Designing a minibinder against the ParE toxin

The target was ParE from an unclassified Butyrivibrio, the toxin of the type II toxin-antitoxin system parDE. Its binding site was a mostly helical surface, with small and nonpolar side chains lying beside an acidic patch.

The target sequence was: MNVFEVKATTQAEEQIREIAYHISVTLQAPDAAAAMLDDLDEAFETISKNPERQFLVEEEPWHSEGVRKIKVKNYLVYFWIDIEHAAVQVTGVCYAKRDQKKFLSKMDLH

The starting binder, 86 residues long, was: MLEKFFPDLEPGKIEIKVPKLHKEEVERYLDAMAKRIKKEEGVKSVEALILKDENGNVPLARLKFGRKRIYLIYDPEKKILTIEVR

Co-folded model of the target and the binder:
Amino acid sequence: MNVFEVKATTQAEEQIREIAYHISVTLQAPDAAAAMLDDLDEAFETISKNPERQFLVEEEPWHSEGVRKIKVKNYLVYFWIDIEHAAVQVTGVCYAKRDQKKFLSKMDLH
Amino acid sequence: MLEKFFPDLEPGKIEIKVPKLHKEEVERYLDAMAKRIKKEEGVKSVEALILKDENGNVPLARLKFGRKRIYLIYDPEKKILTIEVR
Repeated sequence: MNVFEVKATTQAEEQIREIAYHISVTLQAPDAAAAMLDDLDEAFETISKNPERQFLVEEEPWHSEGVRKIKVKNYLVYFWIDIEHAAVQVTGVCYAKRDQKKFLSKMDLH
Repeated sequence: MLEKFFPDLEPGKIEIKVPKLHKEEVERYLDAMAKRIKKEEGVKSVEALILKDENGNVPLARLKFGRKRIYLIYDPEKKILTIEVR
């Protein structure tokens, strides 16, 4: 079984913090924020083990860059596979019903 | 005061009455817990997350190590801190 190290860009880490902040502070639901963090950790476990099974993003240039996505409940996690370093680079985390074209246009790959 | 409270690492939760939970207090607590966890559990790293609201309270914090998570969840209206091991 091949296990990939899961890394996140600074931007993706801030997106996770922003989502957790919104749920815990703005929506006053810190239990729900904790549940969301647990759900994301499960998604990271999935892409650590089977990153190649996740669909490529259809839009260019991300498709050609090898960017993939996994949906976890109400969220999408964007990543690409660094095969040479046996790693998965998480590049974005967002609410799934958000405008994905707009989100992708601002996404850092590194 | 909070630094003296170290939960066991079995799943469960504990509620503590806390008038205010400021970031500095949480940081000291998580730092002390992380050092103890590294020593007692033999893990190489403990990841910390701390979220601060506009009033300086911390509604949510987390320590993550291996497959375990310790959440600090604060209700400022009830003034109750829940420490939950998952």

All structures and binding effects here came from computed models of the complex, and none was measured.

The binder began with a sheet laid against the target's helices. Its L49, L51, L60 and I73 met the target between R17 and A33, its Y71 lay against target A34 and D38, and its R62, K64, R69 and R86 faced target D38 and D41. Each round modified the template, meaning the best design so far.

Round 1 made the substitution L51->F, and predicted affinity was higher. On the binder's second strand, leucine had rested against target A20, whereas phenylalanine also reached R17 and Y21. Binder P59 gained contact with target P30, while binder I50 lost a backbone hydrogen bond to target R17. The broad ring may have covered the helix more fully in this setting. F51 entered the template.

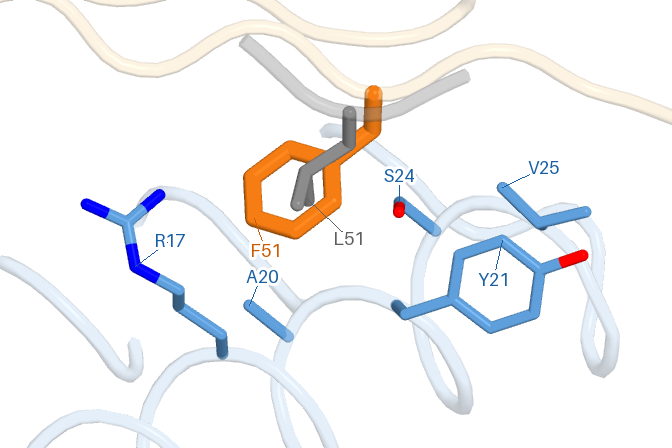
L51->F is shown near target R17, A20 and Y21, with the old side chain gray, the new one orange and the target's residues blue. Each close-up shows one of several predicted models, with close polar atoms joined by dashes; the text follows the consensus of the predictions, so the two can differ.

Round 2 tried F51->L/I73->K, and predicted binding was weaker. Leucine kept target A20 and Y21 but let go of R17. On the fourth strand, lysine stayed against target P30 and replaced isoleucine's packing against D31 with a salt bridge. The charge pair may not have repaid the lost packing, but the substitutions could not be judged separately, and neither was kept.

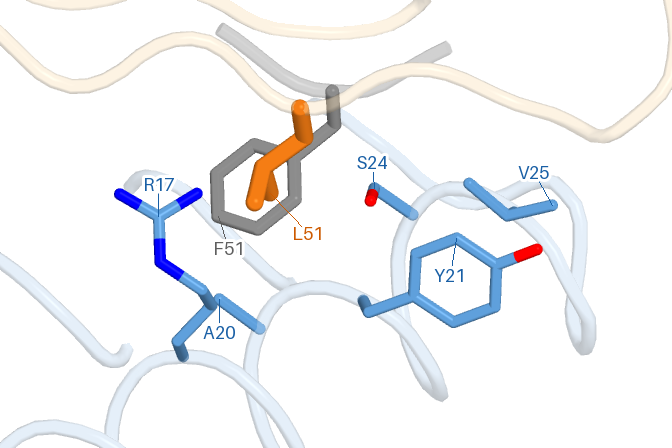
F51->L is shown with target R17, A20, Y21, S24 and V25.

In round 3, F51->Y/Y71->R was predicted to diminish binding sharply. It added a hydroxyl to the ring facing target A20 and removed the ring lying against target A34 and D38. The binder could not be placed reliably on the target, so there were no trustworthy new contacts to explain the loss. The template stood.

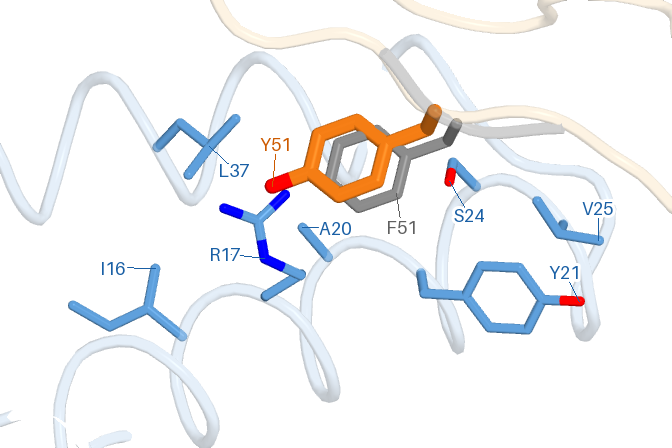
F51->Y appears among target residues including I16, R17, A20 and Y21.

Round 4, L49->I/R86->K, left predicted affinity about the same and was not adopted. Isoleucine on the second strand lost leucine's contact with target L37, while lysine on the fifth preserved arginine's salt bridge to target D38. Either positive side chain seemed able to serve at position 86.

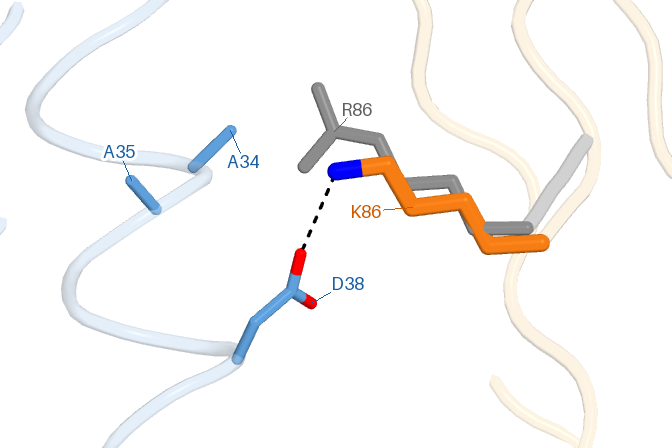
R86->K is shown beside target A34, A35 and D38.

Round 5 introduced F5->Y/P76->K, and the predicted effect was positive. Both positions lay in binder loops. Position 5 had no consistent contact with the target before or after, while K76 brushed target Q28, which proline had not engaged. Binder P59 also gained target V25. A longer side chain or a freer loop might have helped, but neither substitution was tested alone. Both were carried forward.

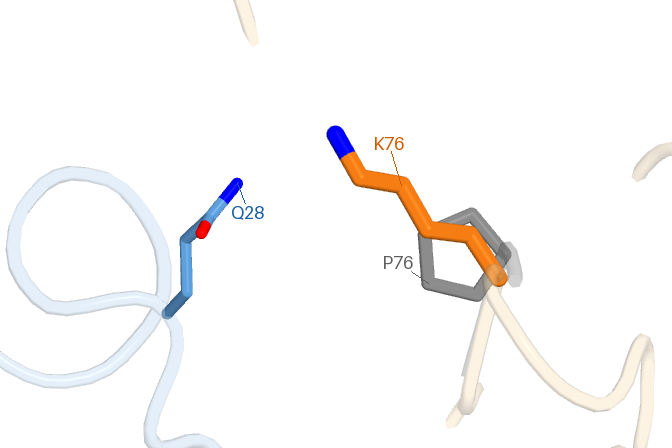
P76->K is shown with target Q28.

With Y71->M in round 6, predicted affinity was lower. Tyrosine on the fourth strand had pressed against target A34 and D38, hydrogen bonding to D38 and to the backbone of A34. Methionine retained only the packing against A34, and new contacts from binder L49, L60 and I73 did not compensate. The position seemed to favor a ring with a polar tip, and tyrosine stayed.

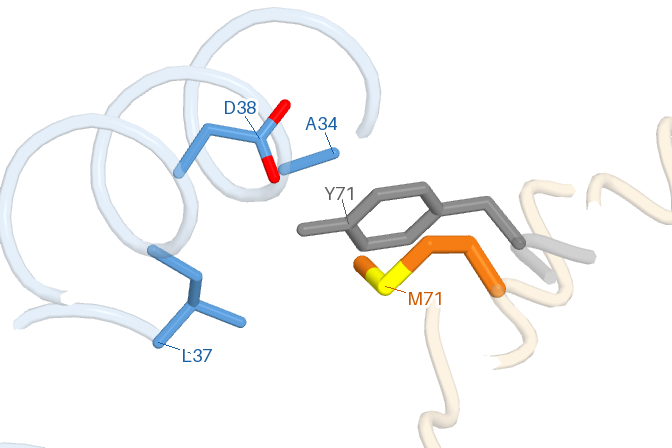
Y71->M appears beside target A34, L37 and D38.

Round 7 made A48->S, with essentially no change in predicted binding. Neither alanine nor serine at this second-strand position engaged the target, which probably explained why the added hydroxyl mattered so little. The template kept alanine.

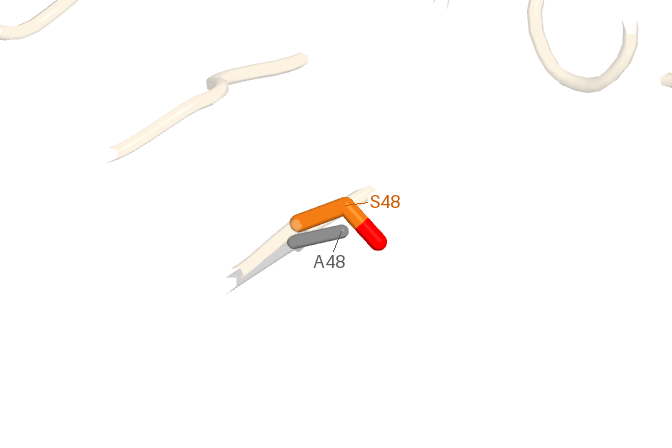
A48->S is shown with no target residue near enough to draw.

Round 8 tested L60->F, and the predicted effect was neutral. Leucine on the third strand had touched target S24 and A33, and phenylalanine added P30, A34 and L37. Elsewhere, binder K52 gained a backbone hydrogen bond to target Y21. A wider footprint thus did not guarantee stronger predicted binding. Leucine, perhaps already large enough, was retained.

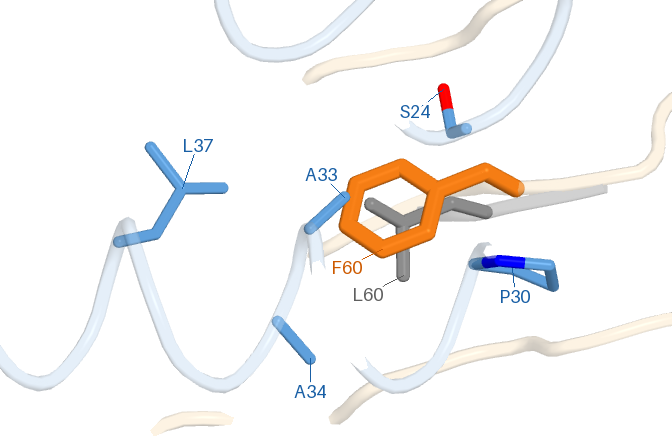
L60->F is shown among target S24, P30, A33, A34 and L37.

In round 9, L49->Y was predicted to diminish binding and was set aside. Both side chains lay against target L37, so the contacts did not explain the difference. Since isoleucine had been tolerated as part of a pair, tyrosine's bulk or hydroxyl may have been awkward here.

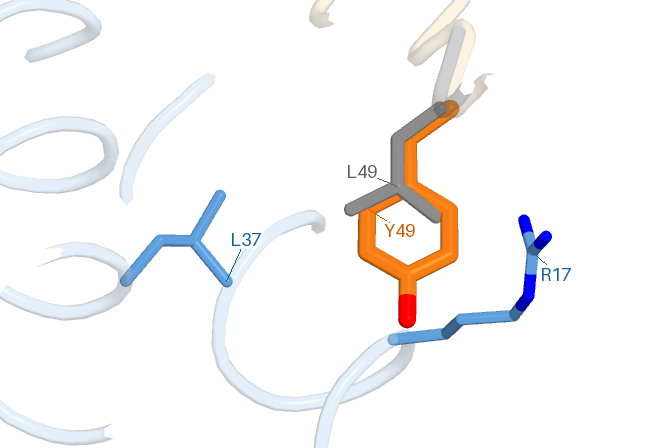
L49->Y appears with target R17 and L37.

Round 10 combined F51->L/R69->H, and predicted binding was much weaker. Leucine lost target Y21, and binder P59 lost target V25. On the fourth strand, arginine had formed salt bridges to target D38 and D41, whereas the shorter, mostly uncharged histidine only hydrogen bonded to D41. Losing charge at the acidic patch was a plausible cause, though not an isolated one. The pair was dropped.

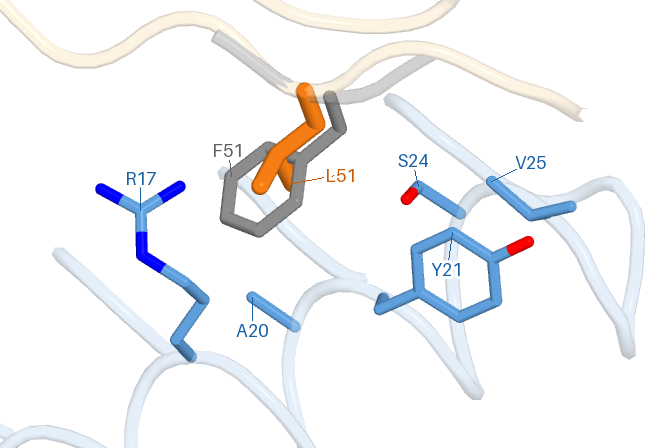
F51->L is shown near target R17, A20 and Y21.

Round 11 brought K52->A, which was predicted to boost binding. This binder loop position only grazed target Y21 and V25, with either side chain, so the contacts offered no explanation. Removing a flexible, charged group near a nonpolar surface might have helped. A52 joined F51, Y5 and K76 in the template.

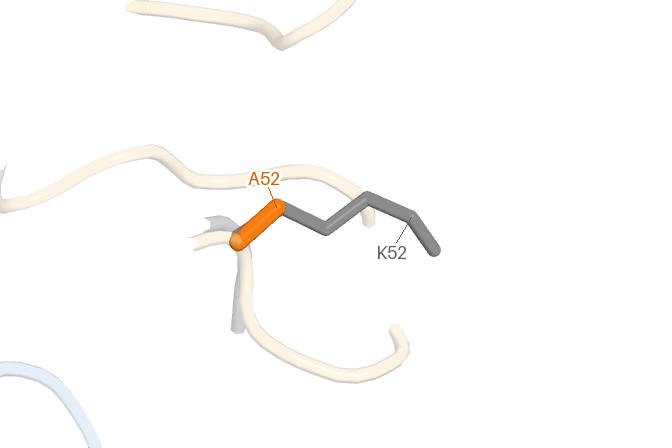
K52->A is shown without target residues, none being close enough to draw.

After P59->M in round 12, predicted affinity was about level. Proline in this binder loop already met target S24, V25 and P30. Methionine extended that to Q28, and binder L60 gained target A34. The extra reach may have been offset by the loss of proline's rigidity, and the template was left alone.

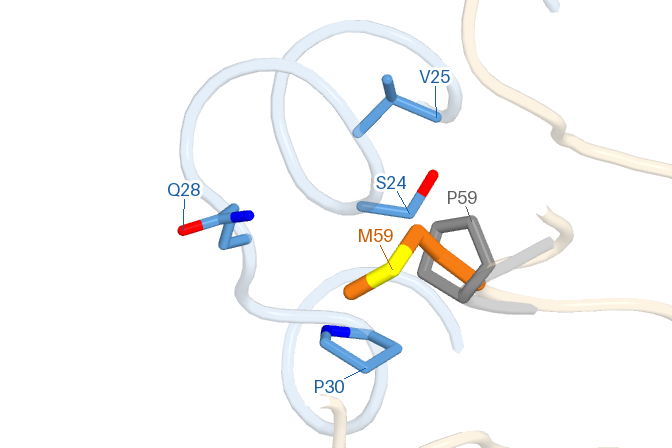
P59->M appears beside target S24, V25, Q28 and P30.

For F51->Q in round 13, the predicted effect was negative. Glutamine stayed against target A20 and Y21 and hydrogen bonded to the Y21 backbone, but it lost R17. Binder K64 also stopped packing against target D41. A polar amide is costly to take out of water, and it probably suited this patch less than a hydrophobic group did. Phenylalanine remained.

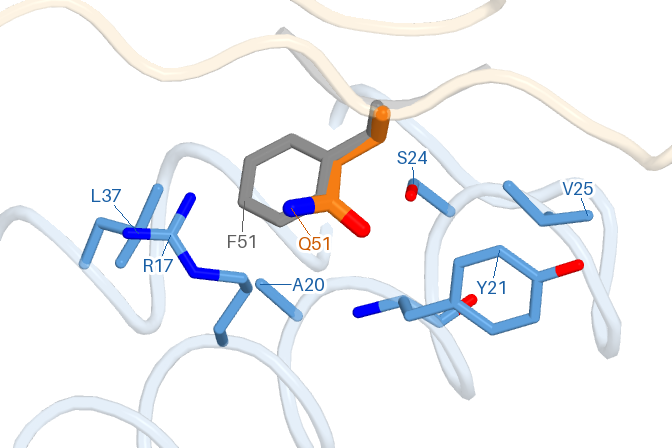
F51->Q is shown among target residues including R17, A20 and Y21.

Round 14 made D53->V, and predicted affinity was far lower. Aspartate in this binder loop had only skimmed target Y21 and V25, and valine skimmed Y21 alone. Around it, however, binder F51 traded target R17 and Y21 for L37, binder A52 and E54 settled against target Y21 and V25 respectively, and binder P59 lost target S24. Aspartate may have maintained a loop shape that positioned its neighbors, and it was kept.

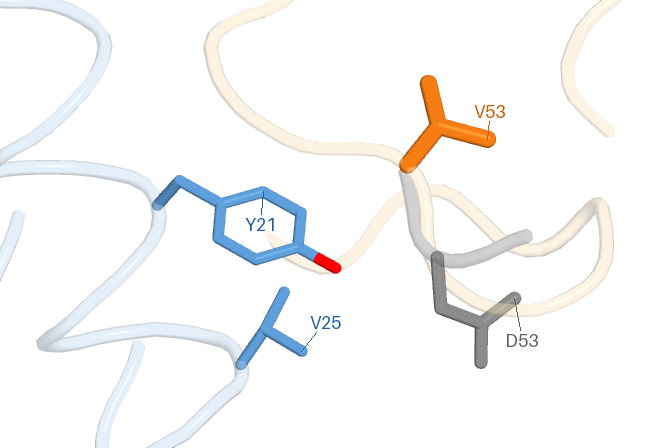
D53->V is shown with target Y21 and V25.

Round 15, R69->Y/R86->L, had a strongly negative predicted effect and was discarded. Both positions lost their salt bridges. Tyrosine touched and hydrogen bonded to target D41, leucine hardly reached target D38, and binder K64 lost its packing against D41. Although each substitution's share was unknown, neutral side chains seemed poor partners for these carboxylates.

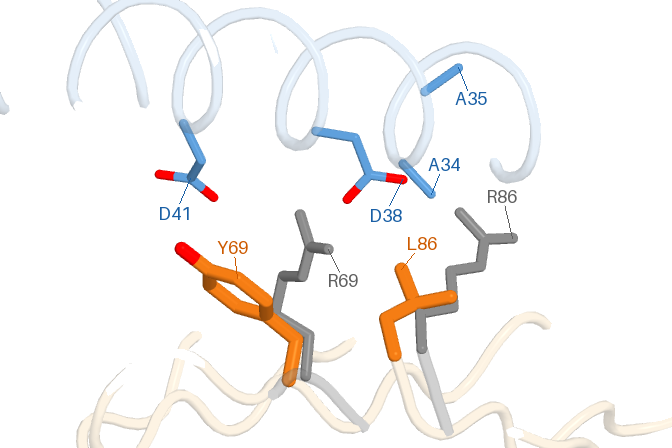
R69->Y/R86->L appears with target A34, A35, D38 and D41.

In round 16, I73->F made little difference to predicted binding. Isoleucine had touched target P30 in this template, and the ring spread onto D31 and A34 as well, while binder P59 lost target S24. The gains and the loss may have cancelled out. Isoleucine stayed.

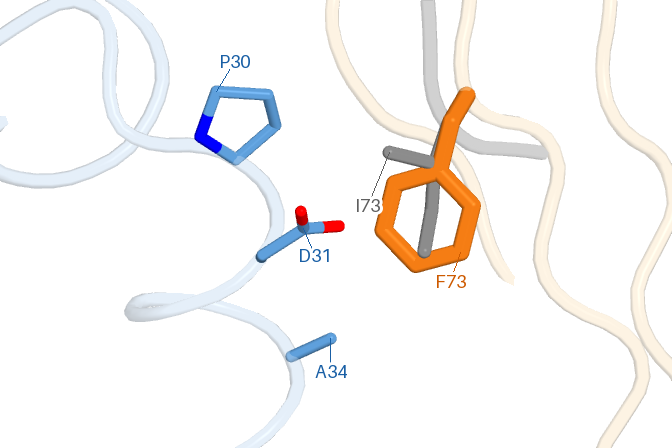
I73->F is shown beside target P30, D31 and A34.

Round 17 tested F51->L alone, and predicted affinity was essentially unchanged. This time leucine reached target R17, A20 and Y21, just as the ring had. Binder I50 regained its backbone hydrogen bond to target R17, and binder L60 picked up target A34. Phenylalanine remained in the template, but its earlier advantage apparently depended on the surrounding sequence.

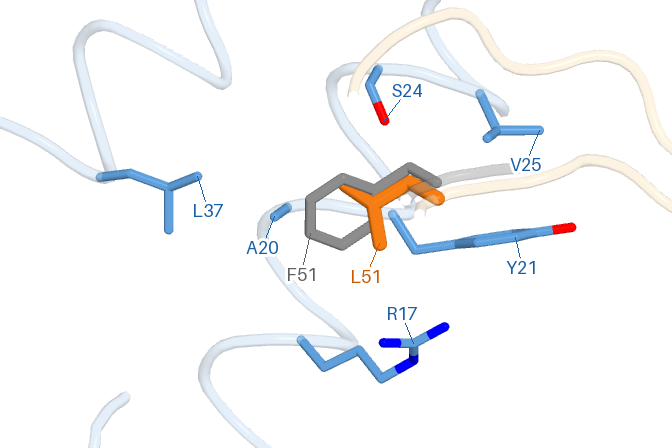
F51->L appears with target R17, A20, Y21, S24, V25 and L37.

With D53->V/I73->W in round 18, predicted binding was far weaker. Valine made no lasting target contact, and tryptophan, despite its size, met only target P30, as isoleucine had. Binder F51 again shifted from target Y21 to L37, binder A52 moved against Y21, and binder P59 lost target S24. Valine alone had produced a similar rearrangement and loss, making it the likelier cause. Neither substitution was kept.

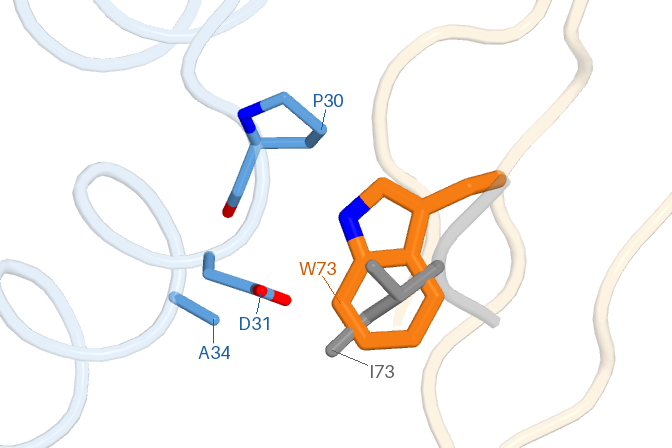
I73->W is shown near target P30, D31 and A34.

Round 19 paired L60->F/R62->K on the third strand and was predicted to diminish binding greatly. Phenylalanine again added target P30, A34 and L37, and lysine kept arginine's salt bridge to target D41, so the contacts did not account for the drop. L60->F had been neutral in an earlier template, which cast suspicion on the loss of arginine's longer reach and broad charged group, or on the combination. The template was unchanged.

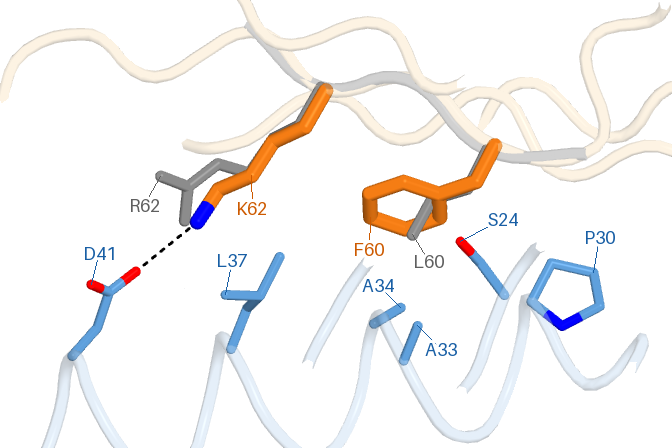
L60->F/R62->K is shown with target S24, P30, A33, A34, L37 and D41.

The best design overall was therefore the template from round 11, carrying F5->Y/L51->F/K52->A/P76->K. Its predicted binding was far stronger than that of the starting binder, and its interface was modelled with confidence. In that model, binder K76 lay against target Q28 and hydrogen bonded to it.

Its sequence was: MLEKYFPDLEPGKIEIKVPKLHKEEVERYLDAMAKRIKKEEGVKSVEALIFADENGNVPLARLKFGRKRIYLIYDKEKKILTIEVR

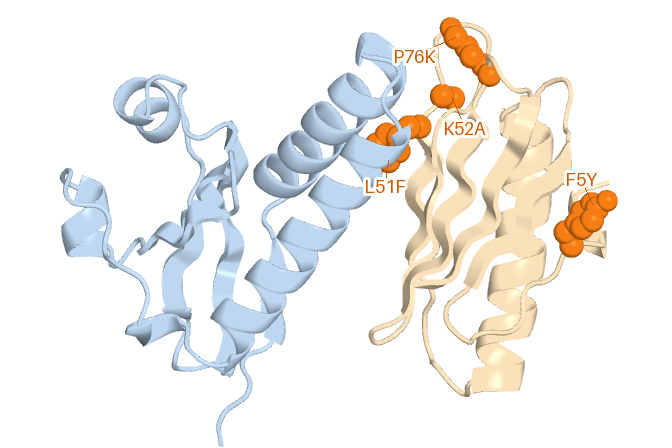
The final complex is shown with the target pale blue, the binder pale orange and the side chains that differ from the start as orange spheres.

Taken together, the predictions favored a binder with hydrophobic packing on one part of the site and positive charge on the other. The packing came from phenylalanine at binder position 51, or leucine in a suitable context, against target R17, A20 and Y21, supported by binder L49, P59, L60 and I73. Enlarging those supporting residues brought no predicted gain. Binder position 71 favored tyrosine, which both packed and hydrogen bonded at target A34 and D38. Opposite target D38 and D41, the models favored keeping binder R62, K64, R69 and R86, with lysine apparently acceptable at 86 but doubtful at 62.

In the binder's loops, the predictions favored alanine at 52, aspartate at 53, and lysine at 76 together with tyrosine at 5. They argued against tyrosine at 49, glutamine at 51, valine at 53 and methionine at 71, and against combinations that stripped positive charge from the surface facing the target's acidic patch.